# Shaping a nanobody against a HigA antidote protein

The target is a HigA-family addiction module antidote protein from Alphaproteobacteria, or possibly one domain of it: MARSTAAVGPRDWLPNPTPADILLEDFLKPIGMSQTALAKAIGLPPRRINEIVRGKRAVSADIDLRLGRYWRLSDGFWLGLQNSYDLME

The starting binder is a nanobody: QVQLVESGGALVQPGGSLRLSCAASGFTTNVIAVRWYRQAPGKEREWVAGINYVLGIKSYEDSVEGRFTISRDDARNTVYLQMNSLKPEDTAVYYCTKIVYDSSRGRALSYWGQGTQVTVSS

Co-folded model of the target and the binder:
Amino acid sequence: MARSTAAVGPRDWLPNPTPADILLEDFLKPIGMSQTALAKAIGLPPRRINEIVRGKRAVSADIDLRLGRYWRLSDGFWLGLQNSYDLME
Amino acid sequence: QVQLVESGGALVQPGGSLRLSCAASGFTTNVIAVRWYRQAPGKEREWVAGINYVLGIKSYEDSVEGRFTISRDDARNTVYLQMNSLKPEDTAVYYCTKIVYDSSRGRALSYWGQGTQVTVSS
Repeated sequence: MARSTAAVGPRDWLPNPTPADILLEDFLKPIGMSQTALAKAIGLPPRRINEIVRGKRAVSADIDLRLGRYWRLSDGFWLGLQNSYDLME
Repeated sequence: QVQLVESGGALVQPGGSLRLSCAASGFTTNVIAVRWYRQAPGKEREWVAGINYVLGIKSYEDSVEGRFTISRDDARNTVYLQMNSLKPEDTAVYYCTKIVYDSSRGRALSYWGQGTQVTVSS
């Protein structure tokens, strides 16, 4: 039987998207790039990227610029995601 | 208010094909990504495929690469998942999510659909 009810999807699938979630799922995964490889590509220690992904370190202006230059994004793209995530929490 | 509706799930035989649709009922702008996930009973959700709207690239989980194709129709505000060469292990509820940057609220939001059941069995 087709489902047309207003059932709520899994609750653990509704959290606000984090900068880490977007970085991992939408940027790194599509190109098969590891956190270590990204760190090397933008000239940072792998620990720096890992800490951002794990939520232990905020995206700094320096990291935003390095990521933006790597993927040719607007300045402040990652900072904007970081700030809006923080405000929602 | 934006809602996503998945459709196209059905019962099919192994080797069959289905096209899933993920249609948004409201206006969305500044789309970052659309992702497809699936979840079989008693298992954790798993990522299946995605489109990164910022980089313009598509990606697939290893077990579906070559069999599934994600595509978008912006005029209809719809994303598709074409599933070919279906196997019993593809049986699951399939969900789409759309991730947008809401400039009026200054934040990223995710929208999820209710899911559509795909069953592959003889």

Its CDR1 and CDR2 loops meet the target's acidic D21 and D26 and nonpolar I22, F27 and F77. CDR3 reaches target P17, L81 and S84, while the framework rests against target W13. Numbering runs sequentially along each chain, not by an antibody scheme. All structures and binding effects here are computed, not measured.

## CDR3 and the helix around target S84

Problem: Is the target predicted to be bound less tightly after the binder substitution R107V?

Solution: No, about equally tightly. Arginine and valine both lie against target S84, suggesting that this CDR3 contact needs neither length nor charge. The starting design remains the running best.

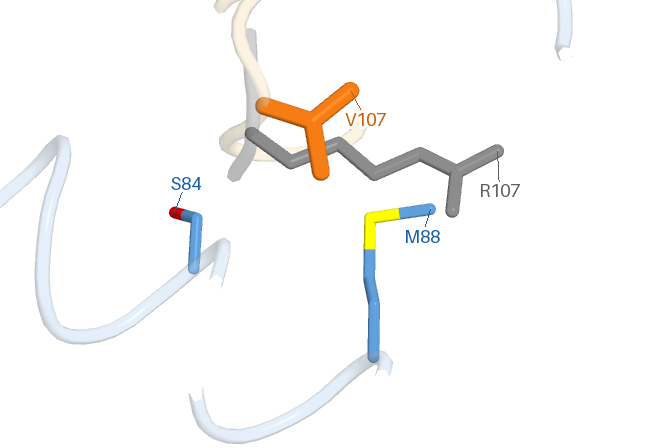
R107V beside target S84 and M88, with the old side chain gray, the new one orange and target residues blue. The close-ups each come from a single predicted structure, whose polar contacts are dashed; some don't hold up in repeat predictions, and the text doesn't count them.

Problem: Do A108W and S110W together reduce the binder's predicted affinity?

Solution: No, they raise it, and both enter the running best. Where A108 only grazed the target, W108 lies against target L81 and S84, and its backbone hydrogen-bonds to S84. W110 keeps serine's contact with target P17 and adds L14. The broad rings plausibly cover surface that small residues leave open, though the pose shifts and neither substitution is tested alone here.

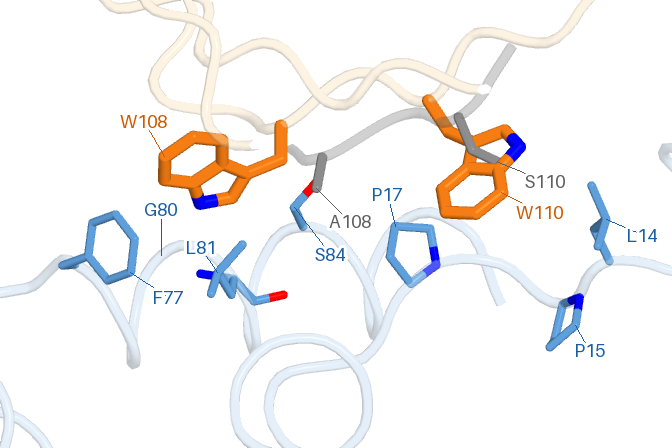
A108W and S110W with target L14, P17, L81 and S84.

## CDR1 and CDR2 around target D26

Problem: In your view, is A33F a gain or a loss for predicted binding?

Solution: Seemingly a gain, and it is carried forward. In CDR1, alanine touched only target D26, whereas phenylalanine also reaches I22, F27 and F77. Its ring probably suits this nonpolar patch by burying surface beyond a methyl group's reach.

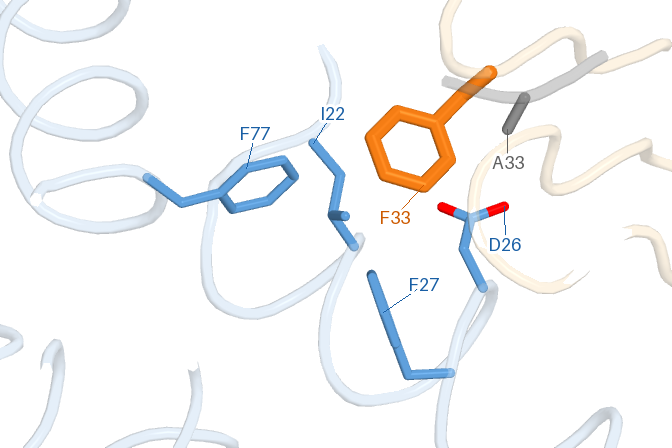
A33F among target I22, D26, F27 and F77.

Problem: Should we expect the target to be bound less tightly after F33H and R35N?

Solution: Yes, far less tightly in the prediction. In the running best, F33 covers the nonpolar patch, while R35 touches target P17, hydrogen-bonds to the D21 backbone and forms a salt bridge with D26. The new design has no reliable pose, so blaming a more polar ring or the lost charge is only inference.

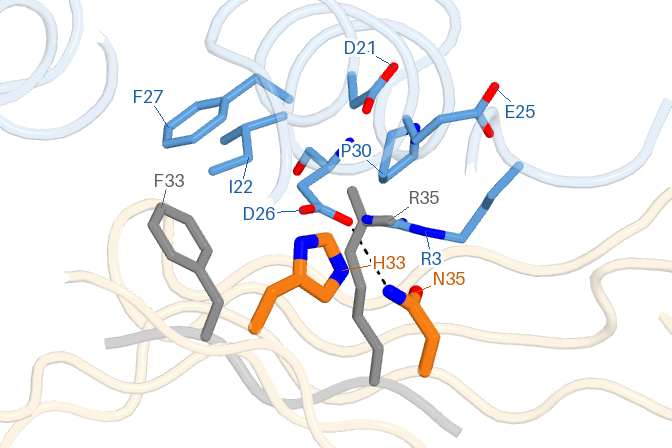
F33H and R35N with target D21, I22, D26 and F27.

Problem: Do F33L and R35L reduce the computed affinity?

Solution: Yes, greatly, and both are dropped. Leucine keeps position 33 nonpolar but lacks the flat ring, and at 35 it cannot pair with target D26. Either loss could matter; with no trustworthy placement of the binder, there are no new contacts to consult.

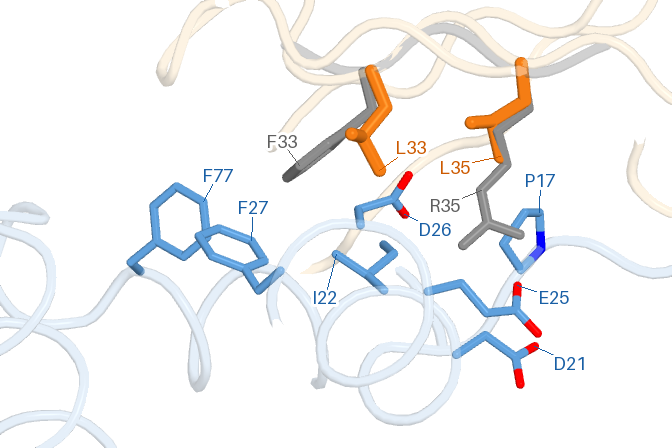
F33L and R35L laid onto the earlier design's pose, near target I22, D26, F27 and F77.

Problem: Would you call V54L, in CDR2, a gain or a loss for modelled binding?

Solution: Seemingly neither, so the running best keeps valine. Valine touches target L73 and F77, while leucine retains only F77 in a shifted pose. The extra carbon appears to buy nothing in this design.

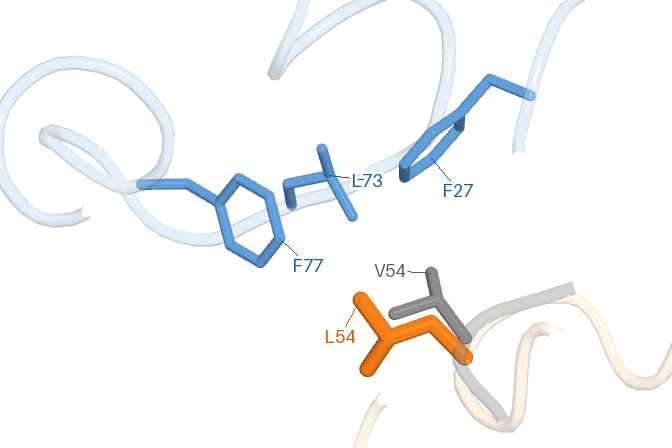
V54L beside target F27, L73 and F77.

Problem: Will the target be bound less tightly, by prediction, after R35Q and N52Y?

Solution: Yes, much less tightly, and neither is kept. Both original residues hold target D26, R35 through its charge and CDR2's N52 through a hydrogen bond to the backbone. Neutral glutamine and bulky tyrosine might each disturb that grip, but no dependable pose emerges to show how.

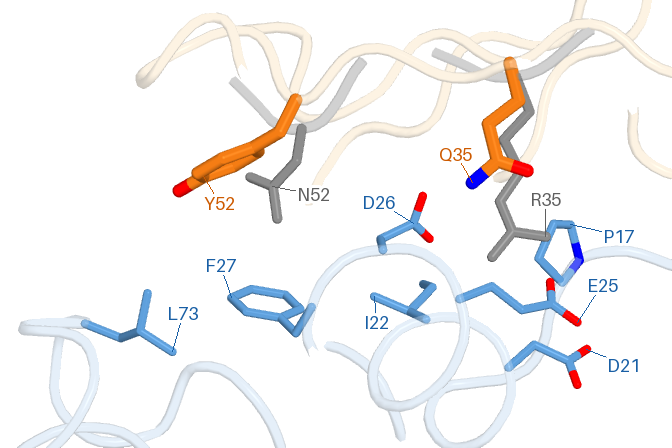
R35Q and N52Y laid onto the earlier design's pose, near target D21, E25, D26 and F27.

Problem: Do I57M and S59V lower the expected affinity?

Solution: Yes, they lower it, and the running best stands. Both CDR2 positions still touch target P30, with methionine adding I31 and valine adding K29. These contacts do not explain the loss: touching more of a target need not mean fitting it better.

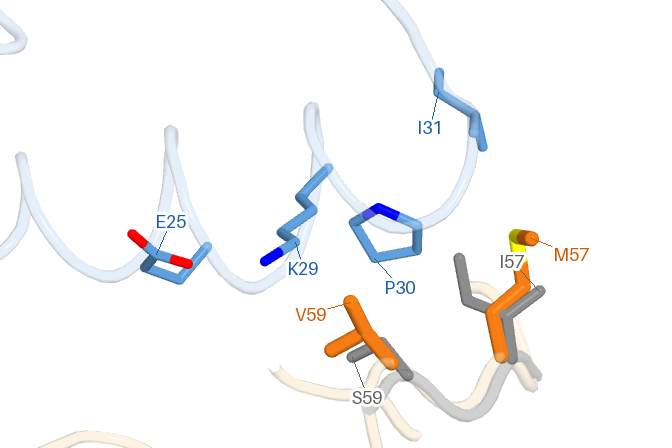
I57M and S59V with target E25, K29, P30 and I31.

Problem: What is your verdict on R35K, a predicted gain or a loss?

Solution: Seemingly a loss, so arginine stays. Lysine preserves the salt bridge to target D26 but gives up P17 and the D21 backbone. The pose also moves, parting binder F33 from target F77. Charge alone apparently cannot replace arginine in this setting.

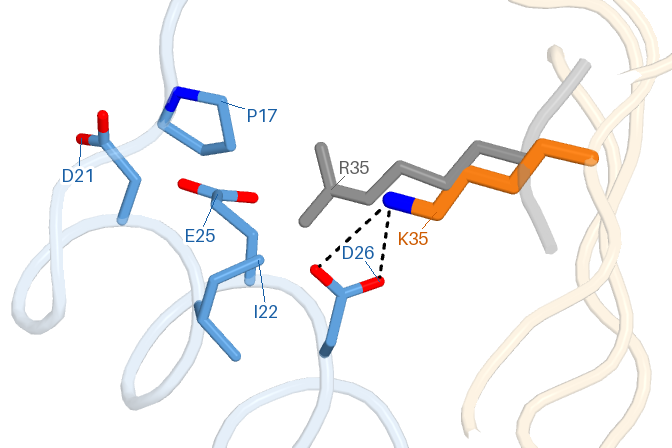
R35K with target P17, D21, E25 and D26.

Problem: Is the target modelled as bound less tightly after R35H?

Solution: Yes, far less tightly, and the design is set aside. Histidine makes no steady contact with the target, and binder F33 again loses target F77. Shorter than arginine and mostly uncharged, histidine is probably a poor partner for target D26.

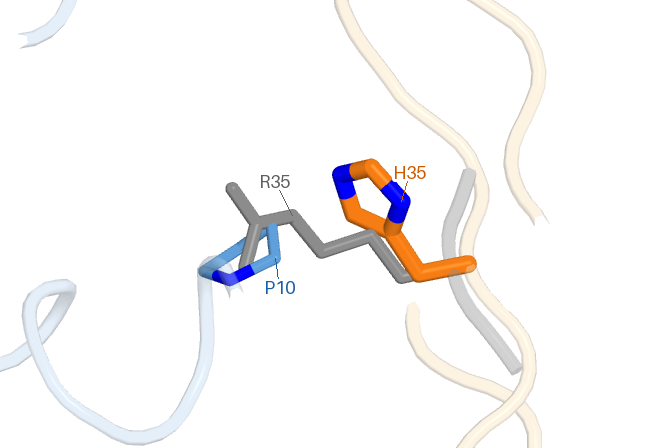
R35H with target P10, the old binder laid onto the new pose.

Problem: Do R35Y and I57V reduce the predicted affinity?

Solution: Yes, they reduce it, and neither is adopted. Tyrosine offers target D26 a hydrogen bond in place of the salt bridge and loses arginine's other contacts. V57 keeps target P30 and adds I31. A weaker hold on D26 is a plausible cause, although the valine may contribute.

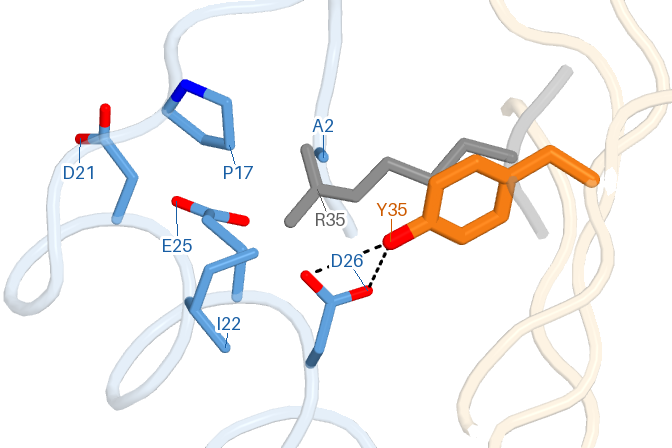
R35Y near target P17, D21, E25 and D26.

## The loops around target P17 and I22

Problem: Do you judge I99H with L109I, both in CDR3, a gain or a loss for computed binding?

Solution: Seemingly a large loss, leaving the running best unchanged. I99 rests on target P17 and I22, whereas histidine finds no lasting contact. Position 109 merely brushes the target, at M88 before and A6 afterward. That suggests the lost nonpolar contact at 99 matters more, but the paired design cannot prove it.

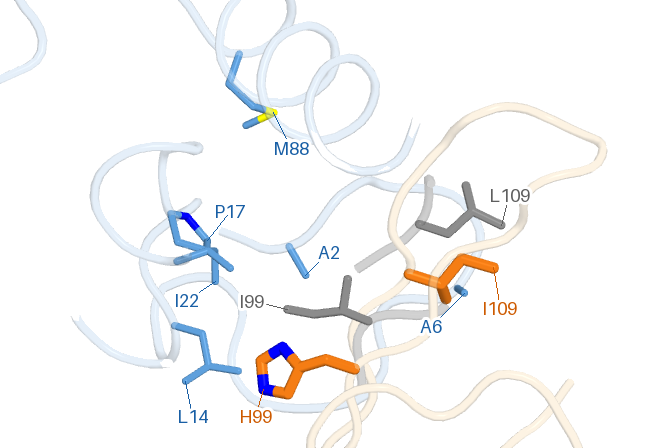
I99H and L109I with target A6, P17, I22 and M88.

Problem: Is a looser hold on the target predicted after R35H and R107S?

Solution: Yes, a looser one, so both are discarded. H35 loses the salt bridge to target D26 and only skims R3, while binder F33 leaves target F27 and F77. Position 107 stays marginal with either residue. The contacts do not explain why the loss is milder than with R35H alone.

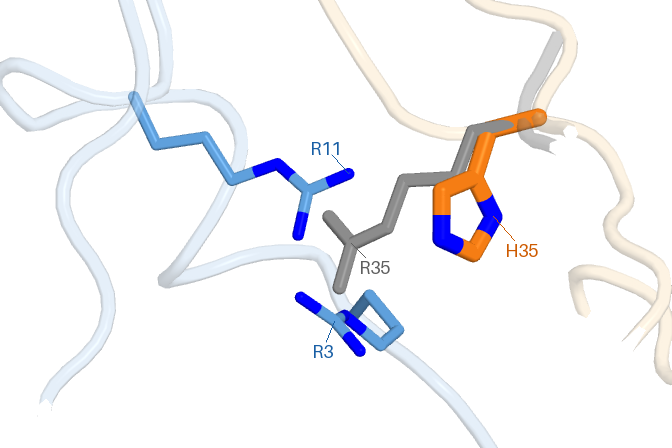
R35H with target R3 and R11, the old binder laid onto the new pose.

Problem: Do R35K and V54L together reduce the modelled affinity?

Solution: No, they raise it, and the pair joins the running best. K35 now forms salt bridges with target E25 and D26 and touches P17, while L54 keeps target F77 and releases L73. In the shifted pose, framework Y37 meets target P17 and hydrogen-bonds to E25, which binder W47 also contacts. Separately, these substitutions give a loss and a wash, so leucine may favor a pose in which lysine reaches both acids.

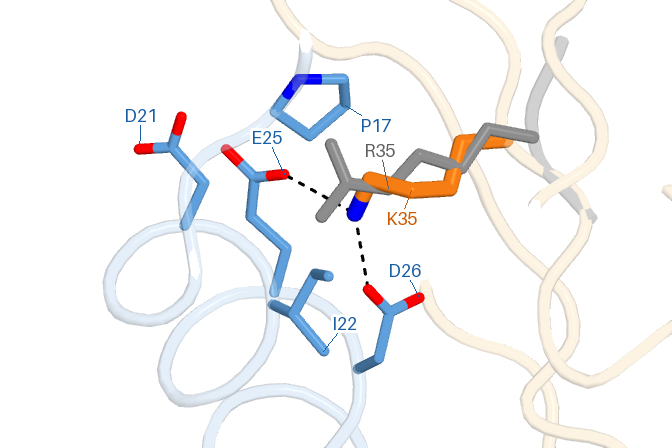
R35K among target P17, D21, I22, E25 and D26.

Problem: Would you count W110S as a gain or a loss for predicted binding?

Solution: Seemingly a loss, so tryptophan stays. In the running best, W110 spans target N16, P17, L81, S84, Y85 and M88 and hydrogen-bonds to the P17 backbone. Serine retains only N16. This design isolates position 110 and suggests that the large ring helps by bridging the target's loop and helix.

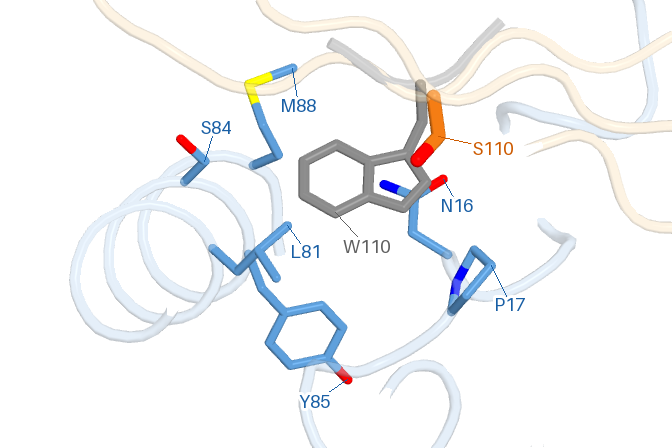
W110S with target N16, P17, L81, S84, Y85 and M88.

Problem: Is the target expected to be bound less tightly after K35R and K58Y?

Solution: Yes, the prediction is weaker binding, and neither is kept. Arginine regains the target's D21 backbone but lacks the E25 salt bridge, and the new contacts of binder Y37 and W47 vanish. In CDR2, K58 hardly reaches target P30, and Y58 has no stable partner. Losing the E25 network is the likelier cause, though the substitutions are not separated.

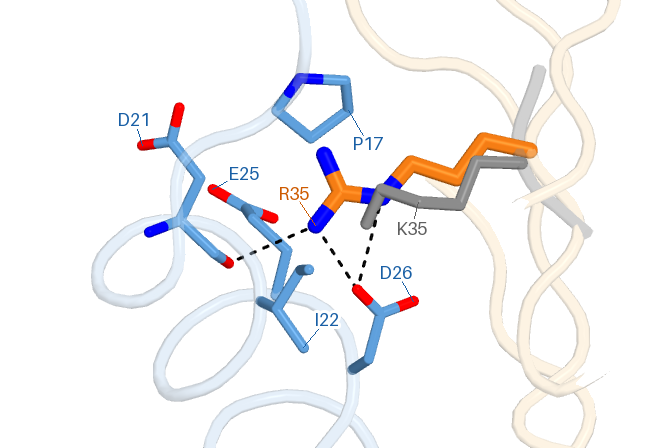
K35R with target P17, D21, E25 and D26.

## The whole interface

The overall best design carries A33F, R35K, V54L, A108W and S110W, and is predicted to bind far better than the start, with a confidently modelled interface.

Its sequence is: QVQLVESGGALVQPGGSLRLSCAASGFTTNVIFVKWYRQAPGKEREWVAGINYLLGIKSYEDSVEGRFTISRDDARNTVYLQMNSLKPEDTAVYYCTKIVYDSSRGRWLWYWGQGTQVTVSS

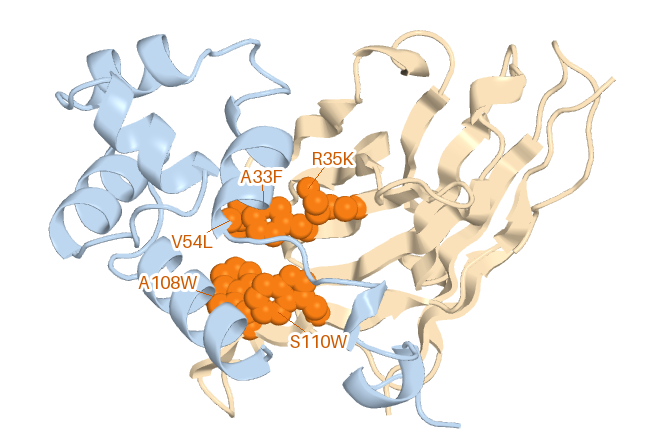
The final complex, with the target pale blue, the binder pale orange and side chains that differ from the start as orange spheres.

What does this target want? The predictions favor large aromatic side chains on its nonpolar surfaces: binder F33 against target I22, F27 and F77, and W110 between target P17 and the S84 helix. Binder W108 lies along that helix too, though its own contribution is untested. They also favor keeping nonpolar I99 and hydrogen-bonding N52 and S59 in the binder, on the evidence of paired substitutions only.

At binder position 35, the predictions favor a long, positive side chain facing target D26: arginine when position 54 is valine or, better, lysine when it is leucine, with framework Y37 and W47 engaging target E25. They argue against neutral residues at 35, against shrinking W110, and against dismissing a substitution solely on how it fares alone.